User: The target is the rRNA small subunit methyltransferase F RNA-binding PUA-like domain-containing protein from the DPANN group.

Target sequence: MKKKLNRKEKRSMFLYIKERFGLGKEYFKDFDFFKTRKAIYITTKECLNSQLFKQAETAGIAFLRPNKVLKPTTNFLQLFGKHASKNVITLSREQAERFIRGEDLELDKIKKRGDWVEPGYVIVKYQEHILGCANFKEGVLKNMIAKSRRRHIKEL

Starting nanobody, numbered sequentially along its chain: DVQLVESGGGSVQAGGSLRLSCAASGKDSVFINVGWFRQAPGKEREGVAAGIIFFDTAYYADSVKGRFTVSLDNAENTVYLQMNSLKPEDTALYYCAASRRSSWSLSNLGDFSYWGQGTQVTVSS

Predicted structure:
């Protein structure tokens, strides 16, 4: 069920993270990775090399999930999102309040596609705070904040 | 220096099966996505199937869904296309393609930067 990522798989994952979010592999140097059918998990190198690894579904936390492309999890966003330099959108206060309530947002059409935001998963910020992930498609920021997380970030 | 080499093409009767292989070589043969495309005589190149490297999950053109299956052998750095229930309209030159882009579409050839030279599949009635 759990399978350690081999060297090529890790290189492909790091390529995705660099190409999508501008995060180099140096941010992950103290970690290692395994996968199940559900997700790629991040864990410590000590845990991955232990005999207890076989026994623990919770040996790591969900990092990226399968979809058409790899989808960042809330764990990814909270641990590493502040370091992202590509496909990051900073909202105004008004936009952020709507976003944390679960609304999708139509973005300004004067923004050039490809200058800082491309179609697909984007990290959504307000000031220094990571609000969540969205799927940017056809000028619309499709909200992906989980219902339970919205309760925790009810106020800005 | 990256090379993609297709193999496994040939001639088969309608209803038959073929399995195409795509081997990637070169020191920097690291990709996010790999896919299969085809071009029939006198037609535009079109997407057949593509998937991400980590999971045995692929997306298929409607015309091949249920008949074709993509699979991966990361240890051998090889992608396969199993083609079952072949029809004469499947006759085409089949290409393997790969991408280092974080997003892609089967309808956008430009999302794939690395291409093989193709392997011919001919399906006779």
């Amino acid at each position: 069920m759990k399978k350690k990522l081999n060297r090529k798989e890790k290189r492909s994952m790091f390529l995705y993270i660099k190409e999508r979010f501008g995060l180099g592999k140096e941010y992950f140097k103290d970690f290692d990775f395994f996968k199940t059918r559900k997700a790629i998990y991040i864990t410590t190198k000590e845990c991955l090399n232990s005999q207890l690894f076989k026994q623990a579904e919770t040996a790591g936390i969900a990092f990226l999930r399968p979809n058409k492309v790899l989808k960042p999890t809330t764990n990814f966003l909270q641990l590493f999102g502040k370091h992202a330099s590509k496909n990051v959108i900073t909202l105004s206060r008004e936009q952020a309040e709507r976003f944390i309530r679960g609304e999708d947002l139509e973005l300004d059409k004067i923004k050039k596609r490809g200058d800082w935001v491309e179609p697909g998963y984007v990290i959504v910020k307000y000031q220094e705070h990571i609000l969540g992930c969205a799927n940017f498609k056809e000028g619309v920021l499709k909200n992906m904040i989980a219902k339970s997380r919205r309760r925790h970030i009810k106020e800005l | 220096d990256v090379q993609l080499v297709e193999s496994g093409g040939g001639s088969v009767q309608a209803g038959g099966s073929l399995r195409l292989s795509c081997a990637a070589s070169g020191k920097d043969s690291v990709f996010i996505n790999v896919g299969w495309f085809r071009q029939a005589p006198g037609k535009e190149r079109e997407g057949v199937a593509a998937g991400i490297i980590f999971f045995d999950t692929a997306y298929y053109a409607d015309s091949v869904k249920g008949r074709f299956t993509v699979s991966l052998d990361n240890a051998e750095n090889t992608v396969y296309l199993q083609m079952n229930s072949l029809k004469p309209e499947d006759t085409a030159l089949y290409y393997c393609a790969a991408s280092r882009r974080s997003s892609w579409s089967l309808s956008n050839l430009g999302d794939f930067s690395y291409w093989g030279q193709g392997t011919q599949v001919t399906v006779s009635s």

Model: All structures and binding outcomes discussed here are computed predictions rather than measurements.

User: What does I52F+R100K do to the nanobody?

Model: Binder I52, in CDR2, rests against target V69, and binder R100, in CDR3, against target L15. The pair is computed to be favorable, and this mutant becomes the parent sequence. F52 reaches target Y16 and L70 as well as V69, while K100 stays on L15. A few contacts disappear elsewhere, including a hydrogen bond from framework N74 to target E9. The larger ring may fill this hydrophobic patch more fully, though this mutant cannot separate the two edits.

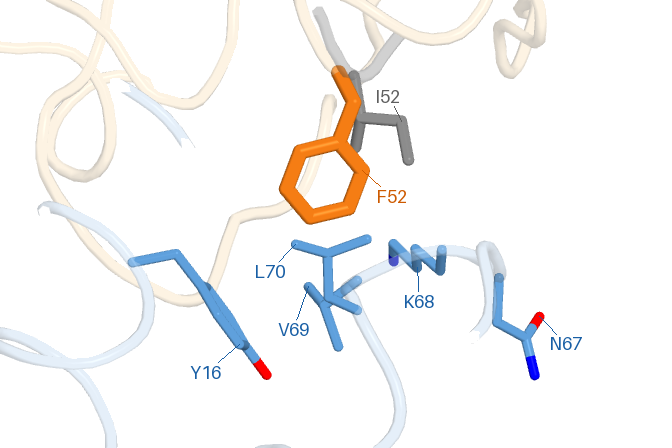
I52F beside target Y16, N67, K68, V69 and L70, with the old side chain gray, the new one orange and target residues blue. The close-ups each come from a single predicted structure, whose polar contacts are dashed; the text follows the consensus of the predictions, so the two can differ.

User: What about V30T in CDR1?

Model: Binder V30 lies against R11 and S12 on a target helix. The edit is computed to be neutral, so the parent sequence stays. T30 touches the same residues, and binder I32 adds a contact with target E19. Threonine has nearly valine's shape, which may matter more here than its hydroxyl.

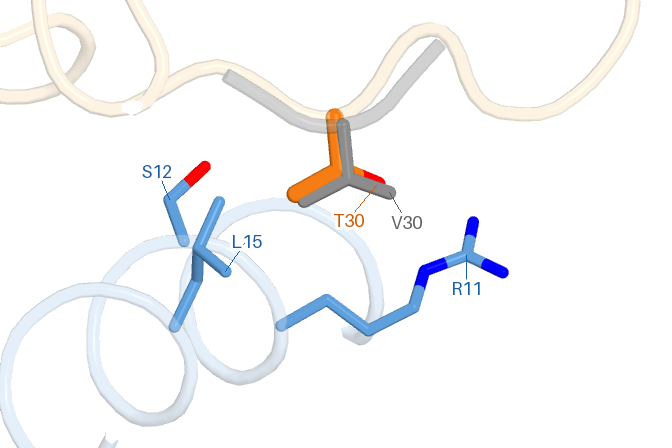
V30T with target R11, S12 and L15.

User: How does F54N fare?

Model: In CDR2, binder F54 contacts target E9, S12, M13 and I40, and its backbone hydrogen-bonds to target K35. Asparagine here is computed to be unfavorable and is not kept. N54 retains the backbone bond, and both it and binder N74 form hydrogen bonds with target E9, but its packing against S12, M13 and I40 is gone. The polar gains probably cannot replace the surface that the ring buries.

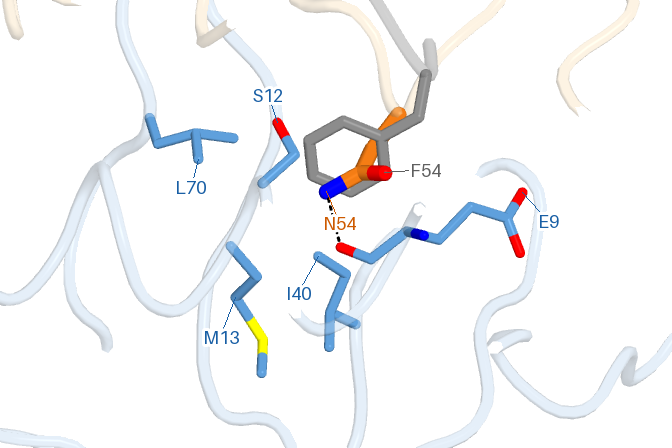
F54N among target E9, S12, M13, I40 and L70.

User: And K100R on its own?

Model: Binder K100 leans on target L15. Restoring arginine is computed to make little difference, and the parent sequence keeps lysine. R100 also meets L15, with some rearrangement of the CDR2 contacts. Either residue's long aliphatic stem seems adequate against leucine, which points to I52F as the source of the first mutant's gain.

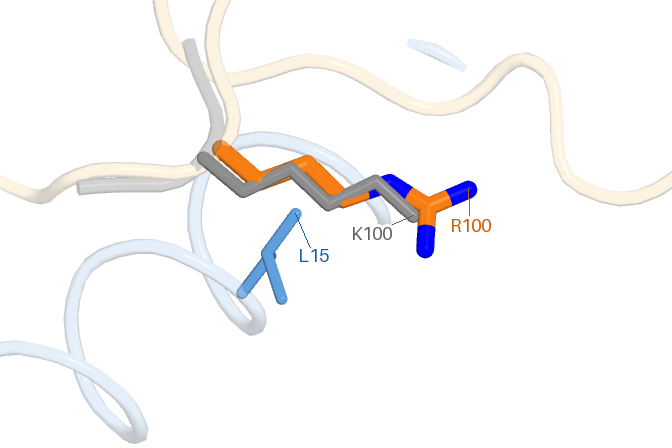
K100R next to target L15.

User: What happens with Y59H?

Model: Binder Y59, in CDR2, lies along target loop residues N67 and K68 and hydrogen-bonds to the K68 backbone. This mutant is computed to be neutral and is not adopted. H59 keeps only the packing against K68, suggesting that tyrosine's hydrogen bond contributes little overall.

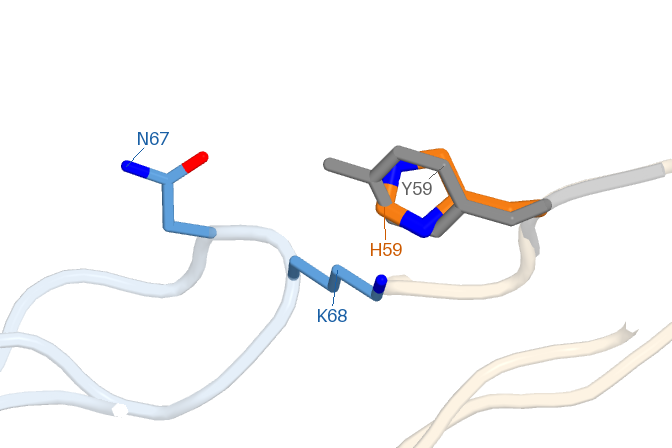
Y59H beside target N67 and K68.

User: How does I32V+F52L compare?

Model: Binder I32, in CDR1, covers target L15 and Y16, while binder F52 meets target Y16, V69 and L70. Together the edits are computed to be unfavorable, leaving the parent sequence unchanged. V32 keeps both partners, and L52 trades Y16 for target P66. Shrinking both side chains near Y16 may loosen the packing, but neither edit can be blamed individually.

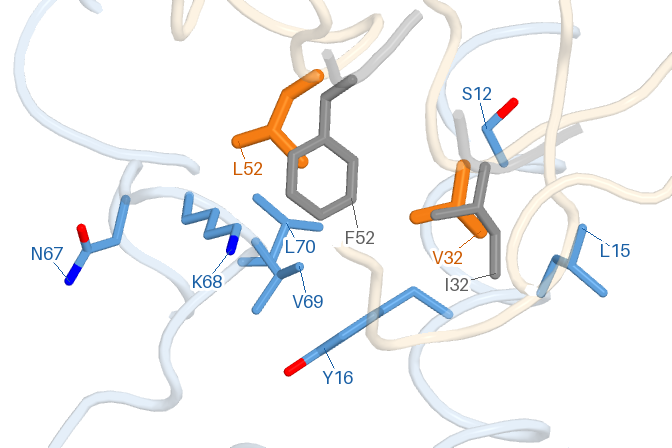
I32V+F52L with target S12, L15, Y16, N67, K68, V69 and L70.

User: What about F52I+W104M?

Model: Binder F52 sits against target Y16, V69 and L70. In CDR3, binder W104 lies against target K68 and hydrogen-bonds with it, involving the backbones of both. The combination is computed to be unfavorable and is set aside. I52 exchanges Y16 for K68, M104 only grazes K68 and V69, and binder Y59 loses its bond to K68. A looser hold on this target loop is a plausible cause.

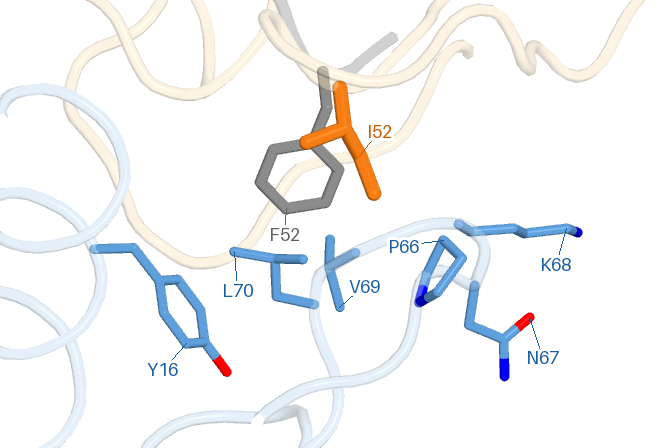
F52I with target Y16, P66, N67, K68, V69 and L70.

User: What comes of I32G+F54S+S105F?

Model: Binder I32 contacts target L15 and Y16, and binder F54 contacts target E9, S12, M13, I40 and K35. Binder S105, in CDR3, just brushes target K68. This mutant is computed to be strongly unfavorable and is dropped. It has no reliable predicted placement, so its contacts are unknown. Removing two hydrophobic side chains from the target helix is a likely cost, and the bulk of F105 could add another.

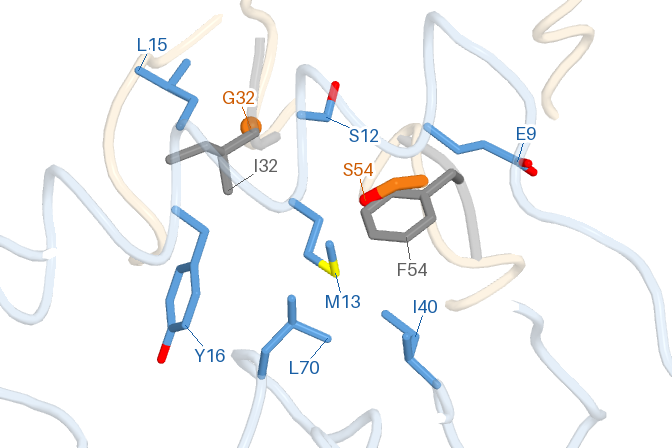
I32G+F54S, overlaid on the parent sequence's pose, with target E9, S12, M13, L15, Y16, I40 and L70.

User: And V30T+F52L+S103F?

Model: Binder V30 touches target R11 and S12, and binder F52 touches target Y16, V69 and L70. In CDR3, binder S103 hydrogen-bonds to the backbone of target P119. The trio is computed to be favorable, and all three edits enter the parent sequence. T30 keeps the same neighbors, L52 meets target P66, V69 and L70, and F103 replaces the hydrogen bond with packing against target E118 and P119. Aromatic rings often sit well on proline, making F103 a plausible contributor, although no mutant isolates it.

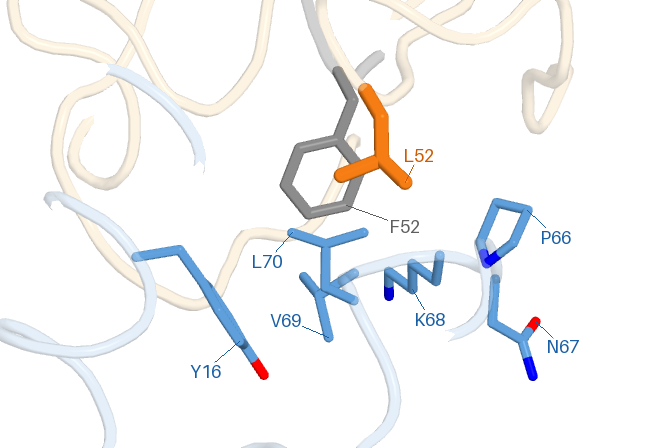
F52L with target Y16, P66, N67, K68, V69 and L70.

User: What does F55N+Y59G+S102A do?

Model: In CDR2, binder F55 covers target I40, P66 and L70, while binder Y59 contacts target N67 and K68, hydrogen-bonding to N67. Binder S102, in CDR3, nestles against target Y16, E19 and R20, hydrogen-bonding to R20. These edits are computed to be highly unfavorable, and none is retained. The prediction settles on no dependable arrangement, perhaps because two aromatic rings and both side-chain hydrogen bonds go at once.

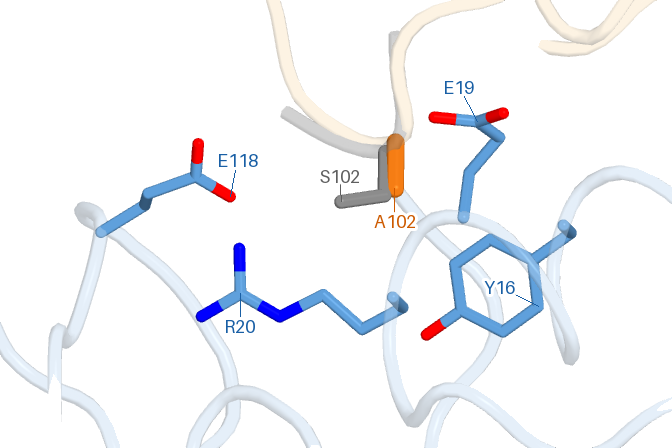
S102A near target Y16, E19, R20 and E118.

User: How about Y59Q?

Model: Binder Y59 still lies along target N67 and K68, with its bond to N67. Glutamine is computed to be favorable and joins the parent sequence. Q59 touches only K68. Elsewhere, binder T57 gains target P66, binder F55 gains target K35, and binder F54 trades target I40 for K8. Histidine also touches only K68 yet is neutral in an earlier parent sequence, so the local contacts do not explain the gain. A flexible side chain may let CDR2 settle differently.

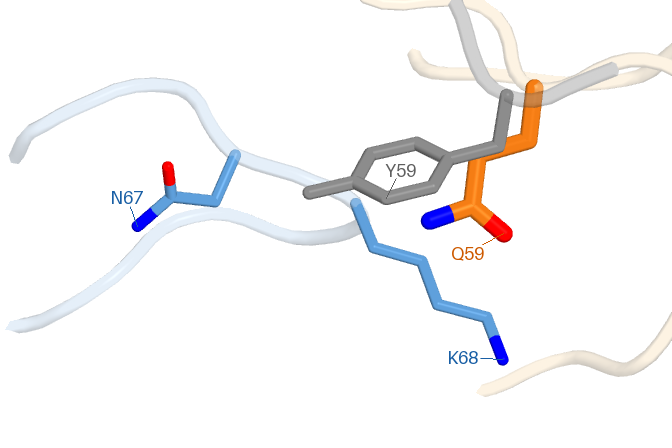
Y59Q beside target N67 and K68.

User: What is the result of F55I+S102M?

Model: Binder F55 now rests on target K35, I40 and P66, and binder S102 fits against target Y16, E19 and R20. The pair is computed to be strongly unfavorable, so the parent sequence stands. No trustworthy binding geometry emerges. Methionine lacks the hydroxyl that bonds to R20 and may crowd that site, while isoleucine may cover less than the ring does.

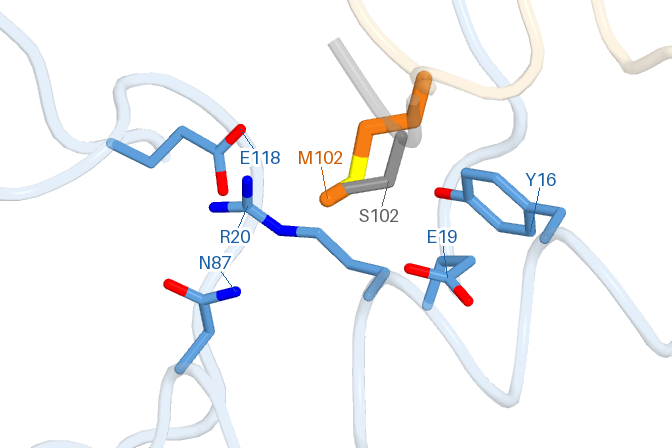
S102M near target Y16, E19, R20, N87 and E118.

User: And T30V+L52I?

Model: Binder T30 contacts target R11 and S12, and binder L52 contacts target P66, V69 and L70. Returning both to their starting residues is computed to be unfavorable, and the mutant is not kept. Both positions retain their partners, so their contacts offer no clear explanation, though those of binder F54 and F55 shift. Since valine and threonine perform alike at position 30 earlier, isoleucine's branching near the backbone is a tentative suspect.

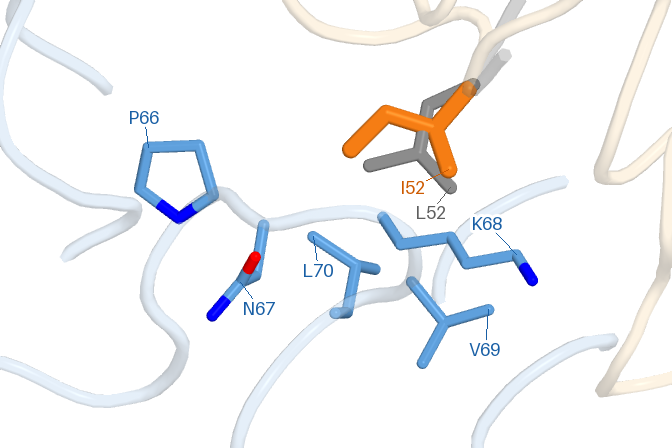
L52I with target P66, N67, K68, V69 and L70.

User: How does T30P+T57S+K100R fare?

Model: Binder T30 meets target R11 and S12, and binder K100 meets target L15. Binder T57, in CDR2, touches target P66 and hydrogen-bonds to the backbone of target N67. This set is computed to be very unfavorable and is discarded. Its position on the target is uncertain. Proline may distort CDR1, and serine lacks a methyl group that could support the P66 contact. K100R, neutral alone earlier, seems a less likely cause.

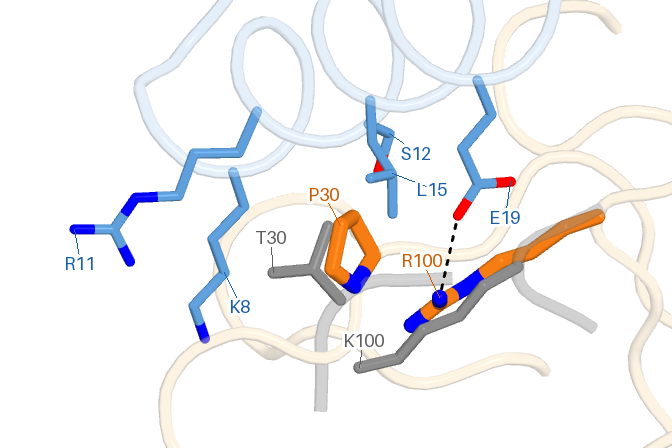
T30P+K100R with target K8, R11, S12, L15 and E19.

User: What about I32N+F55D+W104L?

Model: Binder I32 sits on target L15 and Y16, binder F55 on target K35, I40 and P66, and binder W104 on target K68. The mutant is computed to be strongly unfavorable and goes no further. It cannot be placed reliably. Polar or charged groups facing hydrophobic surfaces probably pay a price for shedding water, and leucine cannot make a side-chain hydrogen bond as tryptophan can.

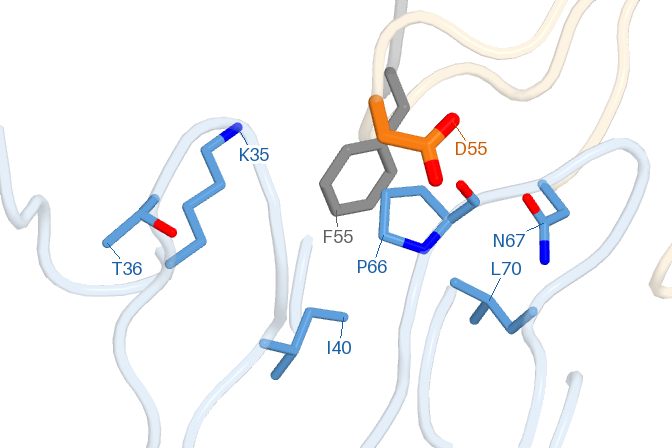
F55D, overlaid on the parent sequence's pose, with target K35, T36, I40, P66, N67 and L70.

User: What happens with F55V+K100R+W104D?

Model: Binder F55 spans target K35, I40 and P66, binder K100 touches target L15, and binder W104 packs and hydrogen-bonds with target K68. Changing all three is computed to be highly unfavorable, and the parent sequence is retained. V55 reaches only P66, R100 stays on L15, and D104 forms a salt bridge with K68. That charge pair apparently cannot make up for losing two aromatic side chains.

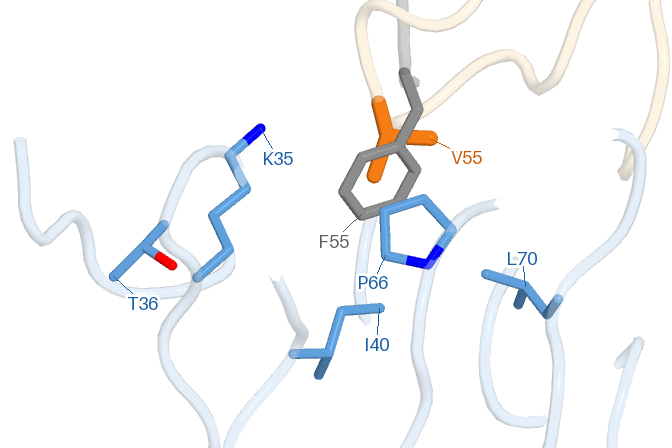
F55V among target K35, T36, I40, P66 and L70.

User: And F54L+W104F?

Model: Binder F54 lies against target K8, E9 and S12, while binder W104 holds target K68. These edits are computed to be unfavorable and are not carried forward. L54 contacts target E9, S12, M13 and I40, with a backbone hydrogen bond to target K35. F104 touches target V69 instead of K68, and binder T57 loses target P66 and N67. Lost hydrogen bonds along this loop may explain the result, though F54L could contribute.

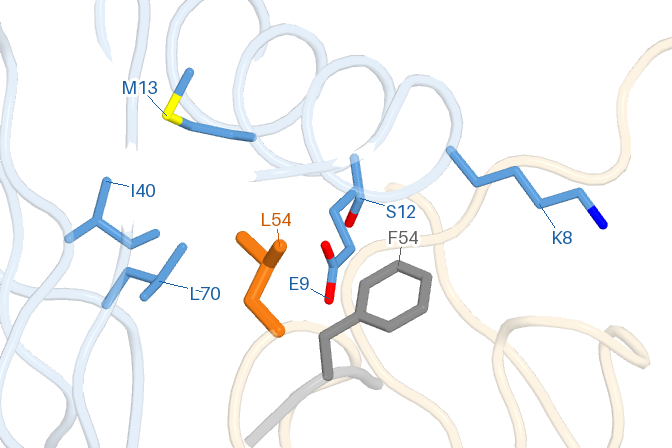
F54L with target K8, E9, S12, M13, I40 and L70.

User: Which design is best overall, and what does this target want from a binder?

Model: The best carries V30T+I52L+Y59Q+R100K+S103F. It is computed to be far more favorable than the start, with a confidently predicted interface.

Final sequence: DVQLVESGGGSVQAGGSLRLSCAASGKDSTFINVGWFRQAPGKEREGVAAGLIFFDTAQYADSVKGRFTVSLDNAENTVYLQMNSLKPEDTALYYCAASKRSFWSLSNLGDFSYWGQGTQVTVSS

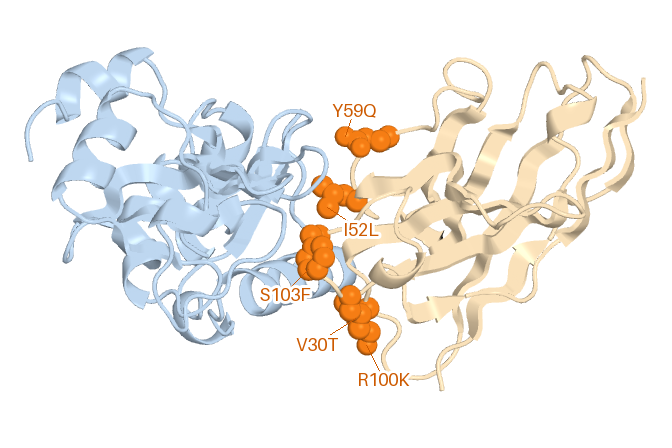
The whole final complex, with the target pale blue, the binder pale orange and side chains that differ from the start as orange spheres.

Along the target helix, the predictions favor hydrophobic cover from binder I32 on target L15 and Y16, and from binder F54 near target K8, E9 and S12. Small, polar binder S102 reaches target R20. Binder position 30 accepts valine or threonine, and position 100 lysine or arginine, when changed alone.

Around the target's P66 to L70 stretch, they favor leucine at binder position 52 in the final context, phenylalanine at 55, threonine at 57, glutamine at 59 and a hydrogen-bonding tryptophan at 104. Binder F103 extends the interface to target E118 and P119.

They disfavor trading the ring at binder position 54 for a small polar group. On the less direct evidence of combined edits, they also disfavor shrinking binder I32, F55 or W104, placing aspartate at 55 or 104, replacing S102, and putting proline at 30.